Side-chain swaps in a nanobody against a Hyphomonas DUF2202 protein

The target, a DUF2202 domain-containing protein from Hyphomonas sp.: MVPATSAAQAPLPEPVIEALHLALADERHALATYTIVLDRFGDVRPFINIARAEQRHIDALLPLYQRYGVAVPVDETEIDPRTETLDLKGLCEIGVAAEIENVRLYDEDLLPRVQNYPDIARVLNALRDASANNHLPAFQRCVARSGRPGYGAGGGRK

The starting nanobody: QVQLQESGGGLVQAGGSLRLSCTASGRTSLISTMGWFRQAPGKDREFVAAINLDDGSTDNAGSVKGRFTISRDNAKNTVYLQMNSLKPEDTAVYYCAASYSEYRLRESDYKYWGQGTQVTVSS

Backbone model:
């Protein structure tokens, strides 16, 4: 026999809610930035693959908001003006720095806040791992090739 | 930016069929989902059908299930809504919508919208 009722999830602590907001804002910022790069240069690698991954990351965060009854923040993303002016090598250099900082944010701040929430921690670890293992190496390869497209397989998929 | 152009609307008798088309242009490479909403006079805009452009999976609103079929032609950046067994209550402006997100049931899931095409079903 199935239980007649189920309880709503307990409210998240404010630091955990803030961790979700920071993760979401970071993914939205990346997507907006890389969308501008695609507008300027077409569907160039690694930017096209990483932009697609950033949308998947946003989509992975949203069920956590629904599950815990947390309102999704309005997207107020602001673009670094250098996105409009740098060449592809310069944009890949910004990508390297951003992914390094993103991994530090997750390891030093966000993941410690969510360690008691396995469902949230699993998603945030996946986002952290995508930055460290997929995006950062793809941007590093882009820098090594002076921004030229067509570098080998494996970059920026997750 | 993405532009959406609907076509295929018009007047049709009850029991008839109509096929709507929606073609996306512009920066379409990030579009994951396209769908149709409709708005009848005096009513809120409601979900009709959606399709994921990568895997072809679809959703239909309960009110049109079994009568409407959404499909895609990715080479043409076009989705179609085949509407069969049309009823007077299907009379509405039909809007095409597109999204980067895989979520596709709610109006808020969609970033880009067409101007709409009128479908009128007479008795």
């Amino acid at each position: 026999m199935v239980p007649a009722t189920s309880a709503a999830q307990a409210p998240l602590p404010e630091p955990v809610i803030e961790a979700l907001h920071l993760a979401l804002a970071d993914e939205r910022h990346a997507l907006a930035t890389y969308t501008i790069v695609l507008d300027r240069f077409g569907d160039v690698r690694p930017f096209i693959n990483i932009a697609r991954a950033e949308q998947r990351h946003i989509d992975a965060l949203l069920p956590l908001y629904q599950r815990y009854g947390v309102a999704v923040p309005v997207d107020e993303t602001e673009i670094d003006p250098r996105t409009e002016t740098l060449d592809l090598k310069g944009l890949c250099e910004i990508g390297v720095a951003a992914e390094i900082e993103n991994v530090r944010l997750y390891d030093e701040d966000l993941l410690p806040r969510v360690q008691n929430y396995p469902d949230i921690a699993r998603v945030l670890n996946a986002l952290r791992d995508a930055s460290a293992n997929n995006h950062l190496p793809a941007f590093q390869r882009c820098v090594a090739r002076s921004g030229r497209p067509g570098y080998g397989a494996g970059g920026g998929r997750k | 930016q993405v532009q959406l152009q609907e076509s295929g609307g018009g007047l049709v008798q009850a029991g008839g069929s109509l096929r709507l088309s929606c073609t996306a242009s512009g920066r379409t490479s990030l579009i994951s989902t396209m769908g149709w909403f409709r708005q009848a006079p005096g009513k809120d805009r409601e979900f009709v059908a959606a399709i994921n452009l990568d895997d072809g999976s679809t959703d239909n609103a309960g009110s049109v299930k079994g009568r409407f079929t959404i499909s895609r032609d990715n080479a043409k950046n076009t989705v179609y809504l085949q509407m069969n067994s049309l009823k007077p209550e299907d009379t509405a402006v039909y809007y095409c919508a597109a999204s980067y997100s895989e979520y596709r049931l709610r109006e808020s899931d969609y970033k880009y919208w067409g101007q709409g095409t009128q479908v009128t079903v007479s008795s």

The site is mostly helical. The binder's CDR1 loop meets the target's Leu38, Asp39, Asp43, Ala51 and Arg52, while CDR3 lies against Gln55, Asp59, Leu62 and Pro63. Numbering is sequential along each chain, not by an antibody scheme. Every structure and binding effect here is a model's prediction, not an experimental finding.

Each mutant is made from, and compared with, the best design so far, the incumbent. Swapped residues always belong to the binder, and the partners they touch belong to the target.

1. R27T, S32T and E102A replace a salt bridge to Asp39, a serine without steady contacts, and a glutamate pressed against Asp59. True or false: predicted affinity rises? True, and this mutant becomes the incumbent. Thr27 hydrogen-bonds to Asp39, Thr32 finds no steady partner, and Ala102 keeps the backbone hydrogen bond to Asp59. Separating two negative charges plausibly helps, though no swap is tested alone.

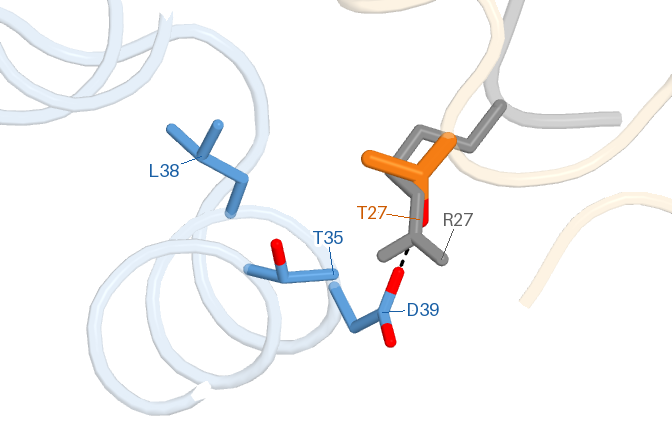
R27T beside the target's Thr35, Leu38 and Asp39, with the old side chain gray, the new one orange and target residues blue. Here and below, any dashes link polar atoms that lie close in one sampled model; the discussion ignores those that don't recur across predictions.

2. D54N and L105Y change a CDR2 aspartate salt-bridged to Arg157 and a CDR3 leucine with no steady partner. Is a colleague right to expect weaker binding? Yes, the prediction is worse, and the incumbent stays. No reliable pose emerges. Neutral asparagine cannot form the salt bridge, but the larger tyrosine could also be responsible.

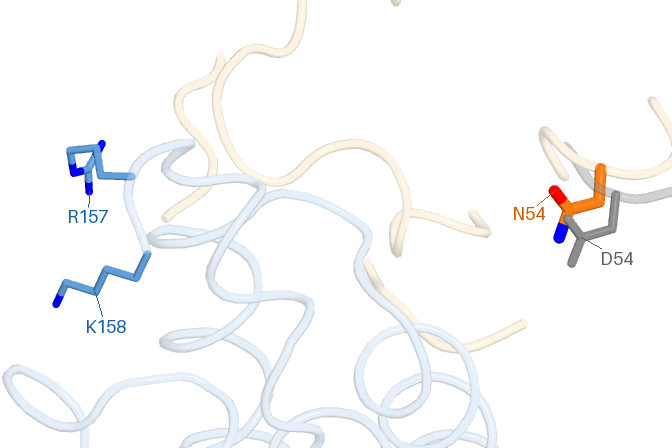
D54N with the target's Arg157 and Lys158.

3. Y100M and S101L alter CDR3, where Tyr100 rests on Leu31 and Gln55 and Ser101 hydrogen-bonds to Asp59. Should we expect a boost in binding? Yes, a boost is predicted, and both swaps carry forward. Met100 packs on Leu31 and bonds to Gln55 through its backbone, while Leu101 covers Ile58 and Asp59. The binder's Leu30 and Thr32 also gain hydrogen bonds to Gln55, although its Ser29 and Tyr103 each lose one elsewhere. The nonpolar pair probably suits the target's Leu31 and Ile58 and lets both loops settle around Gln55.

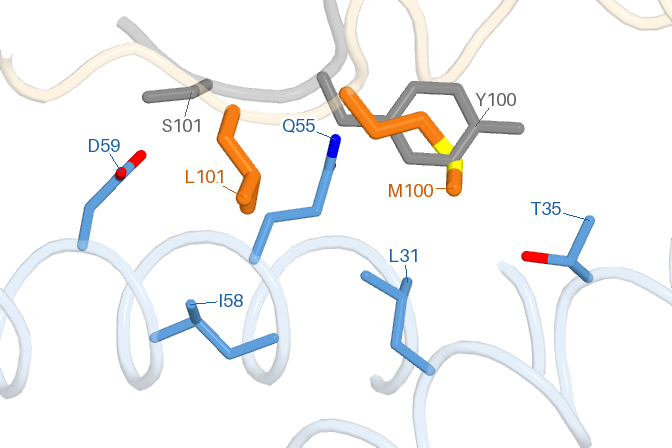
Y100M and S101L with the target's Leu31, Gln55, Ile58 and Asp59.

4. T27R, M100F and L101S replace residues touching Asp39, Leu31 and Gln55, and Ile58 and Asp59, respectively. Good or bad for predicted binding? Very bad, so the incumbent holds. Arg27 forms salt bridges to Asp39 and Asp43, but Phe100 leaves Leu31, Ser101 leaves Ile58, and the binder's Leu30 loses Gln55. The lost packing seems to outweigh the new charge pairs.

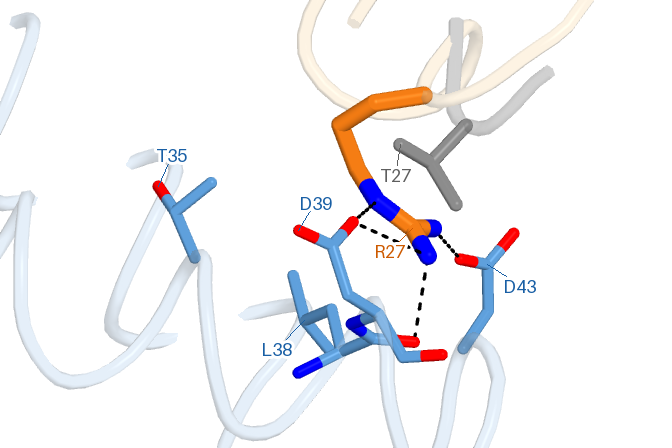
T27R with the target's Leu38, Asp39 and Asp43.

5. L101V, A102K and Y103K change the stretch along Asp59, where Leu101 also touches Ile58 and Tyr103 reaches Leu62, Pro63 and Gln66. Would you keep this mutant or drop it? Drop it; predicted binding suffers badly, with no dependable pose. Lysines might seem to suit Asp59, but a shorter valine and two adjacent charges may disrupt the loop's fit.

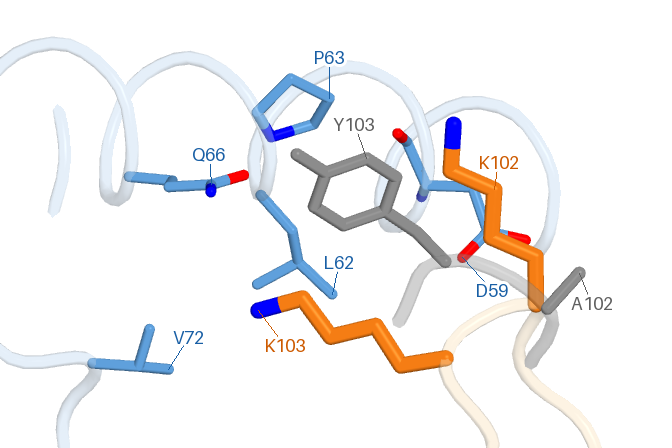
Y103K and A102K, laid onto the incumbent's pose, near the target's Asp59, Leu62, Pro63 and Gln66.

6. S29V, A102G and Y112W affect a hydrogen bond to Asp43, a backbone bond to Asp59 and a faint contact with Thr35. True or false: modelled affinity goes up? False; it falls sharply, and the mutant is discarded without a convincing placement. Valine lacks serine's hydroxyl and glycine may loosen CDR3, though the causes cannot be separated.

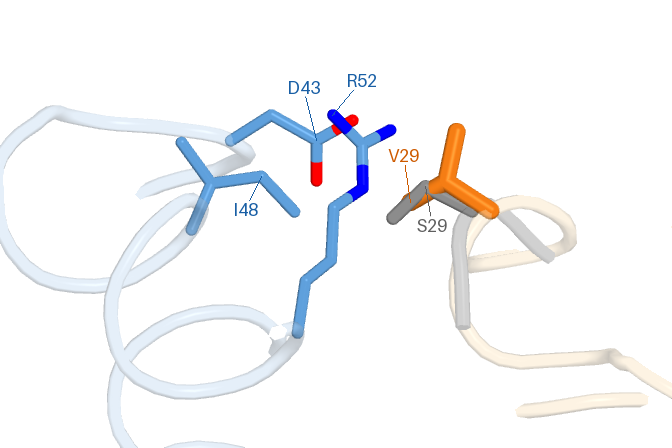
S29V, overlaid on the incumbent's pose, with the target's Asp43, Ile48 and Arg52.

7. L101F and R106K replace the leucine on Ile58 and Asp59 and an arginine resting on Val72. Is a colleague right that predicted binding weakens? Yes, greatly, so the incumbent remains. Phe101 touches more of the target, adding Leu31 and Gln55, but Lys106 has no steady contact and the binder's Thr32 loses its bond to Gln55. The ring may crowd that area, or the loss at Val72 may matter.

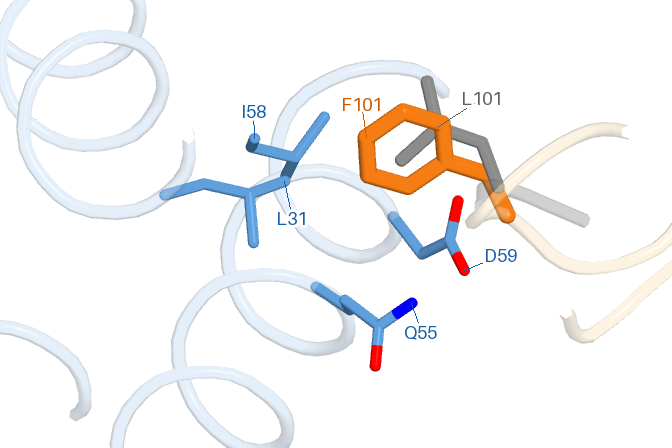
L101F with the target's Leu31, Gln55, Ile58 and Asp59.

8. L30E and R104Y change a leucine packed on Leu38, Ala51 and Gln55 and an arginine hydrogen-bonded to Gln66. Should we expect tighter binding? No, a steep decline is predicted, and neither swap is kept. The pose becomes uncertain, plausibly because glutamate brings a charge onto a largely nonpolar patch.

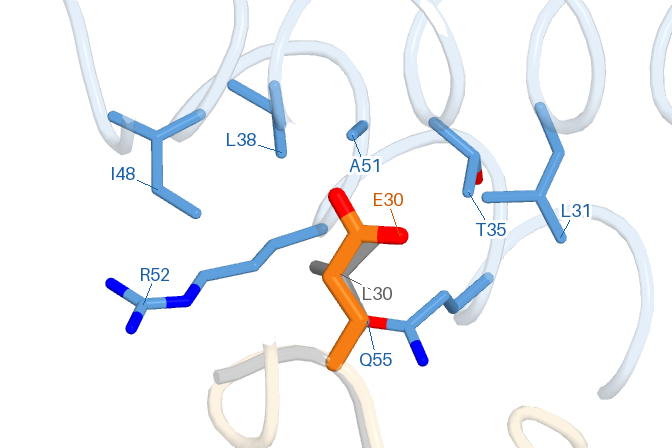
L30E, placed on the incumbent's pose, near the target's Leu38, Ala51 and Gln55.

9. T27R, I31T and Y103N replace the threonine on Asp39, an isoleucine without steady contacts, and the tyrosine spanning Asp59, Leu62, Pro63 and Gln66. Good or bad for predicted binding? Good, and this is the new incumbent. Arg27 restores the Asp39 salt bridge and packs on Leu38, while Thr31 has no steady partner. Asn103 gives up Pro63 and Gln66 but keeps Leu62 and bonds to Asp59 through both side chain and backbone. Better pairing with the two aspartates is a likely reason, though the credit cannot be divided.

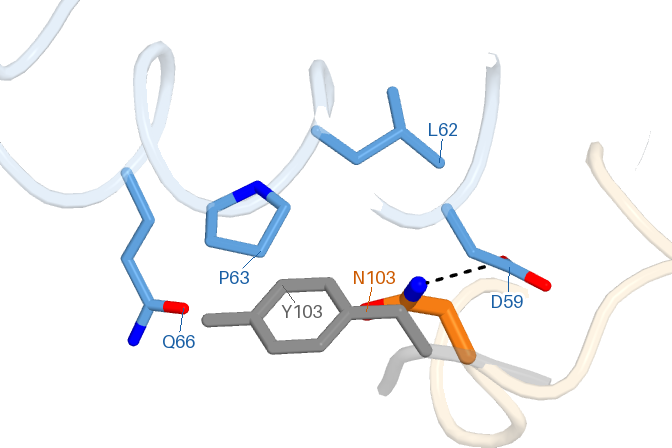
Y103N with the target's Asp59, Leu62, Pro63 and Gln66.

10. M100Y, L101S and R106Q change the residues on Leu31 and Gln55, on Ile58 and Asp59, and on Val72 near the like-charged Arg28. Keep or drop? Drop; computed binding is far poorer and no pose is trustworthy. Any relief of repulsion from Arg28 apparently fails to make up for losing methionine and leucine.

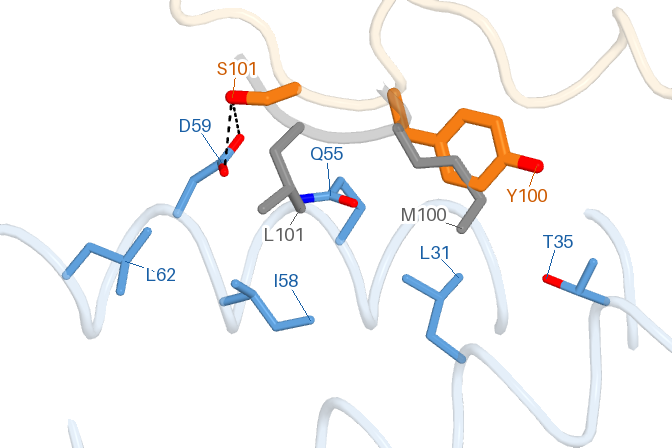
M100Y and L101S with the target's Leu31, Gln55, Ile58 and Asp59.

11. L101S, A102E and N103S replace three neighbors that all touch Asp59, with Leu101 also on Ile58 and Asn103 on Leu62. True or false: predicted affinity improves? False; it drops heavily, and the incumbent stands. The mutant has no clear pose. Serines offer little packing, and glutamate probably revives the repulsion from Asp59.

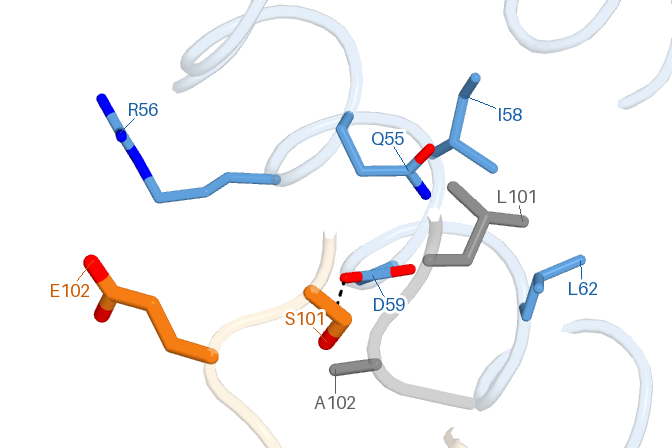
L101S and A102E with the target's Gln55, Arg56, Ile58 and Asp59.

12. R27Y, S29G and L101I alter the salt bridge to Asp39, the hydrogen bond to Asp43 and the packing on Ile58. Is a colleague right to predict poorer binding? Yes, far poorer, so the swaps are discarded. The model cannot place this mutant firmly. Losing both CDR1 links to the aspartates could be enough, leaving isoleucine's own effect unknown.

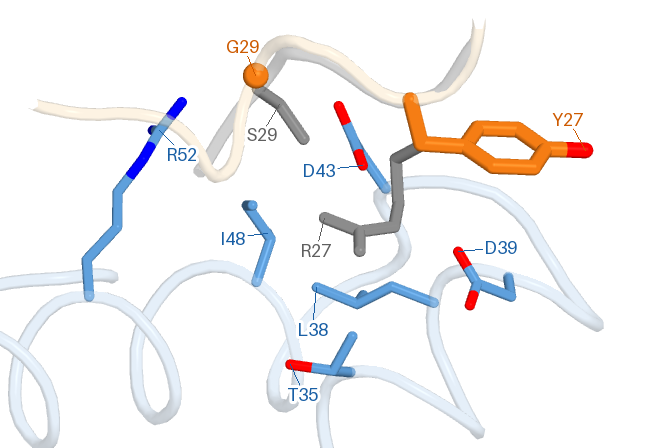
R27Y and S29G, superimposed on the incumbent's pose, near the target's Leu38, Asp39 and Asp43.

13. L30E and Y112F change the leucine on Leu38, Ala51 and Gln55 and a tyrosine that only grazes Thr35. Should we expect a boost? No, a large decline is predicted, and the incumbent stays. Again the pose is unreliable. Since Y112F removes only a hydroxyl, suspicion falls on Glu30, shared with mutant 8.

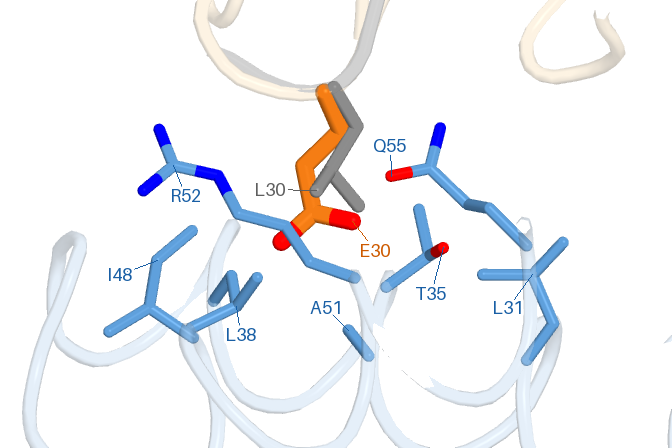
L30E, laid onto the incumbent's pose, with the target's Leu38, Ala51 and Gln55.

14. L101V, A102Y and N103Y replace the contacts with Ile58, Asp59 and Leu62. Good or bad for modelled binding? Very bad, and nothing carries forward. No credible pose results. Earlier incumbents accommodate Tyr103, so the shorter Val101 or bulky Tyr102 seems the likelier obstacle.

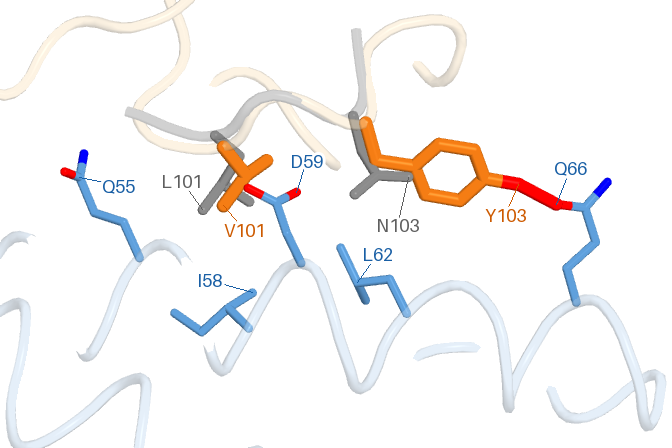
L101V and N103Y with the target's Ile58, Asp59, Leu62 and Gln66.

15. L30R, T32A and K111R affect the packing on Leu38, Ala51 and Gln55, a hydrogen bond to Gln55, and a salt bridge to Asp75. Keep or drop? Drop; predicted binding suffers greatly and the placement is doubtful. Position 111 stays positive, but alanine loses the hydroxyl, and Arg30 may suit the nonpolar patch no better than glutamate.

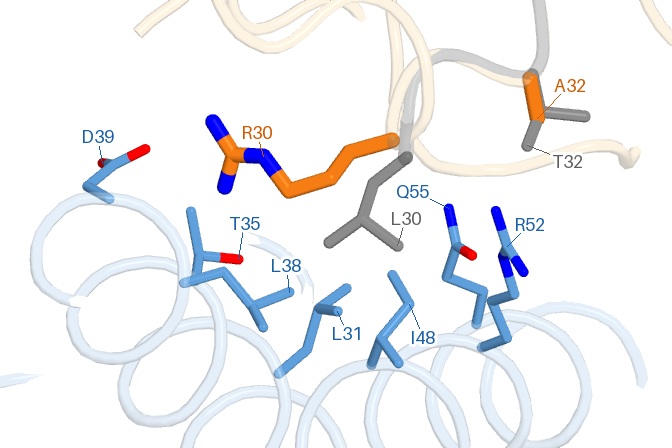
L30R and T32A, overlaid on the incumbent's pose, near the target's Leu38, Arg52 and Gln55.

16. R27Y, S29R and D109L replace the partners of Asp39 and Asp43 and an aspartate that brushes Leu62. True or false: computed affinity rises? False; it falls a long way, leaving the incumbent in place. No firm pose appears. Tyrosine forfeits the salt bridge, and arginine may be too large for serine's place near the target's Arg52.

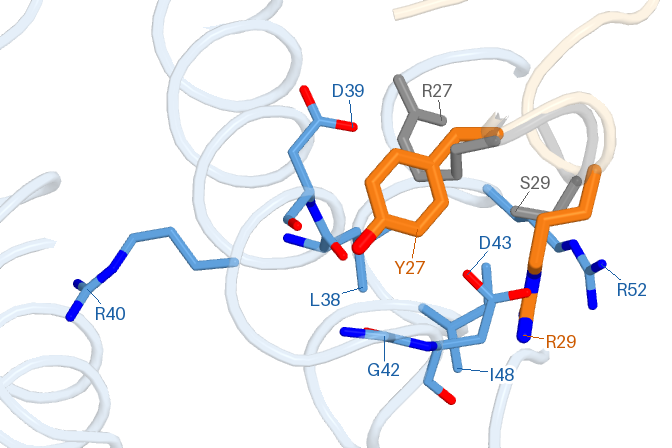
R27Y and S29R, placed on the incumbent's pose, with the target's Asp39, Asp43 and Arg52.

The best design overall is mutant 9, predicted with a confident interface to bind far better than the start. It carries I31T, S32T, Y100M, S101L, E102A and Y103N, with Arg27 restored.

Its sequence: QVQLQESGGGLVQAGGSLRLSCTASGRTSLTTTMGWFRQAPGKDREFVAAINLDDGSTDNAGSVKGRFTISRDNAKNTVYLQMNSLKPEDTAVYYCAASMLANRLRESDYKYWGQGTQVTVSS

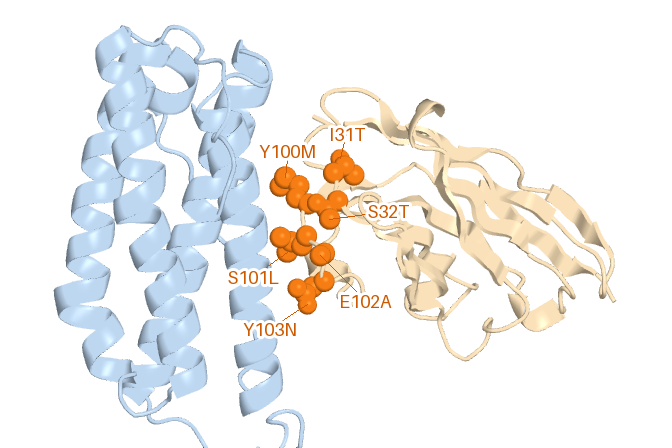
The final complex, with the target pale blue, the binder pale orange and side chains that differ from the start as orange spheres.

The predictions favor nonpolar, nonaromatic side chains at three binder positions: Leu30 on the target's Leu38 and Ala51, Met100 on Leu31, and Leu101 on Ile58. Around these they favor hydrogen-bond donors for the target's aspartates: Arg27 for Asp39 (threonine also serves), Ser29 for Asp43 and Asn103 for Asp59, beside a small, neutral Ala102. The target's Gln55 ties the loops together through the binder's Thr32 and the backbones of Leu30 and Met100, while Arg106 and Lys111 reach the target's Val72 and Asp75.

Because every mutant combines swaps, the warnings are inferences. The predictions disfavor a charge at binder position 30, losing the hydroxyl at 29, rings at 100 or 101, shrinking Leu101, and an acid at 102 next to the target's Asp59.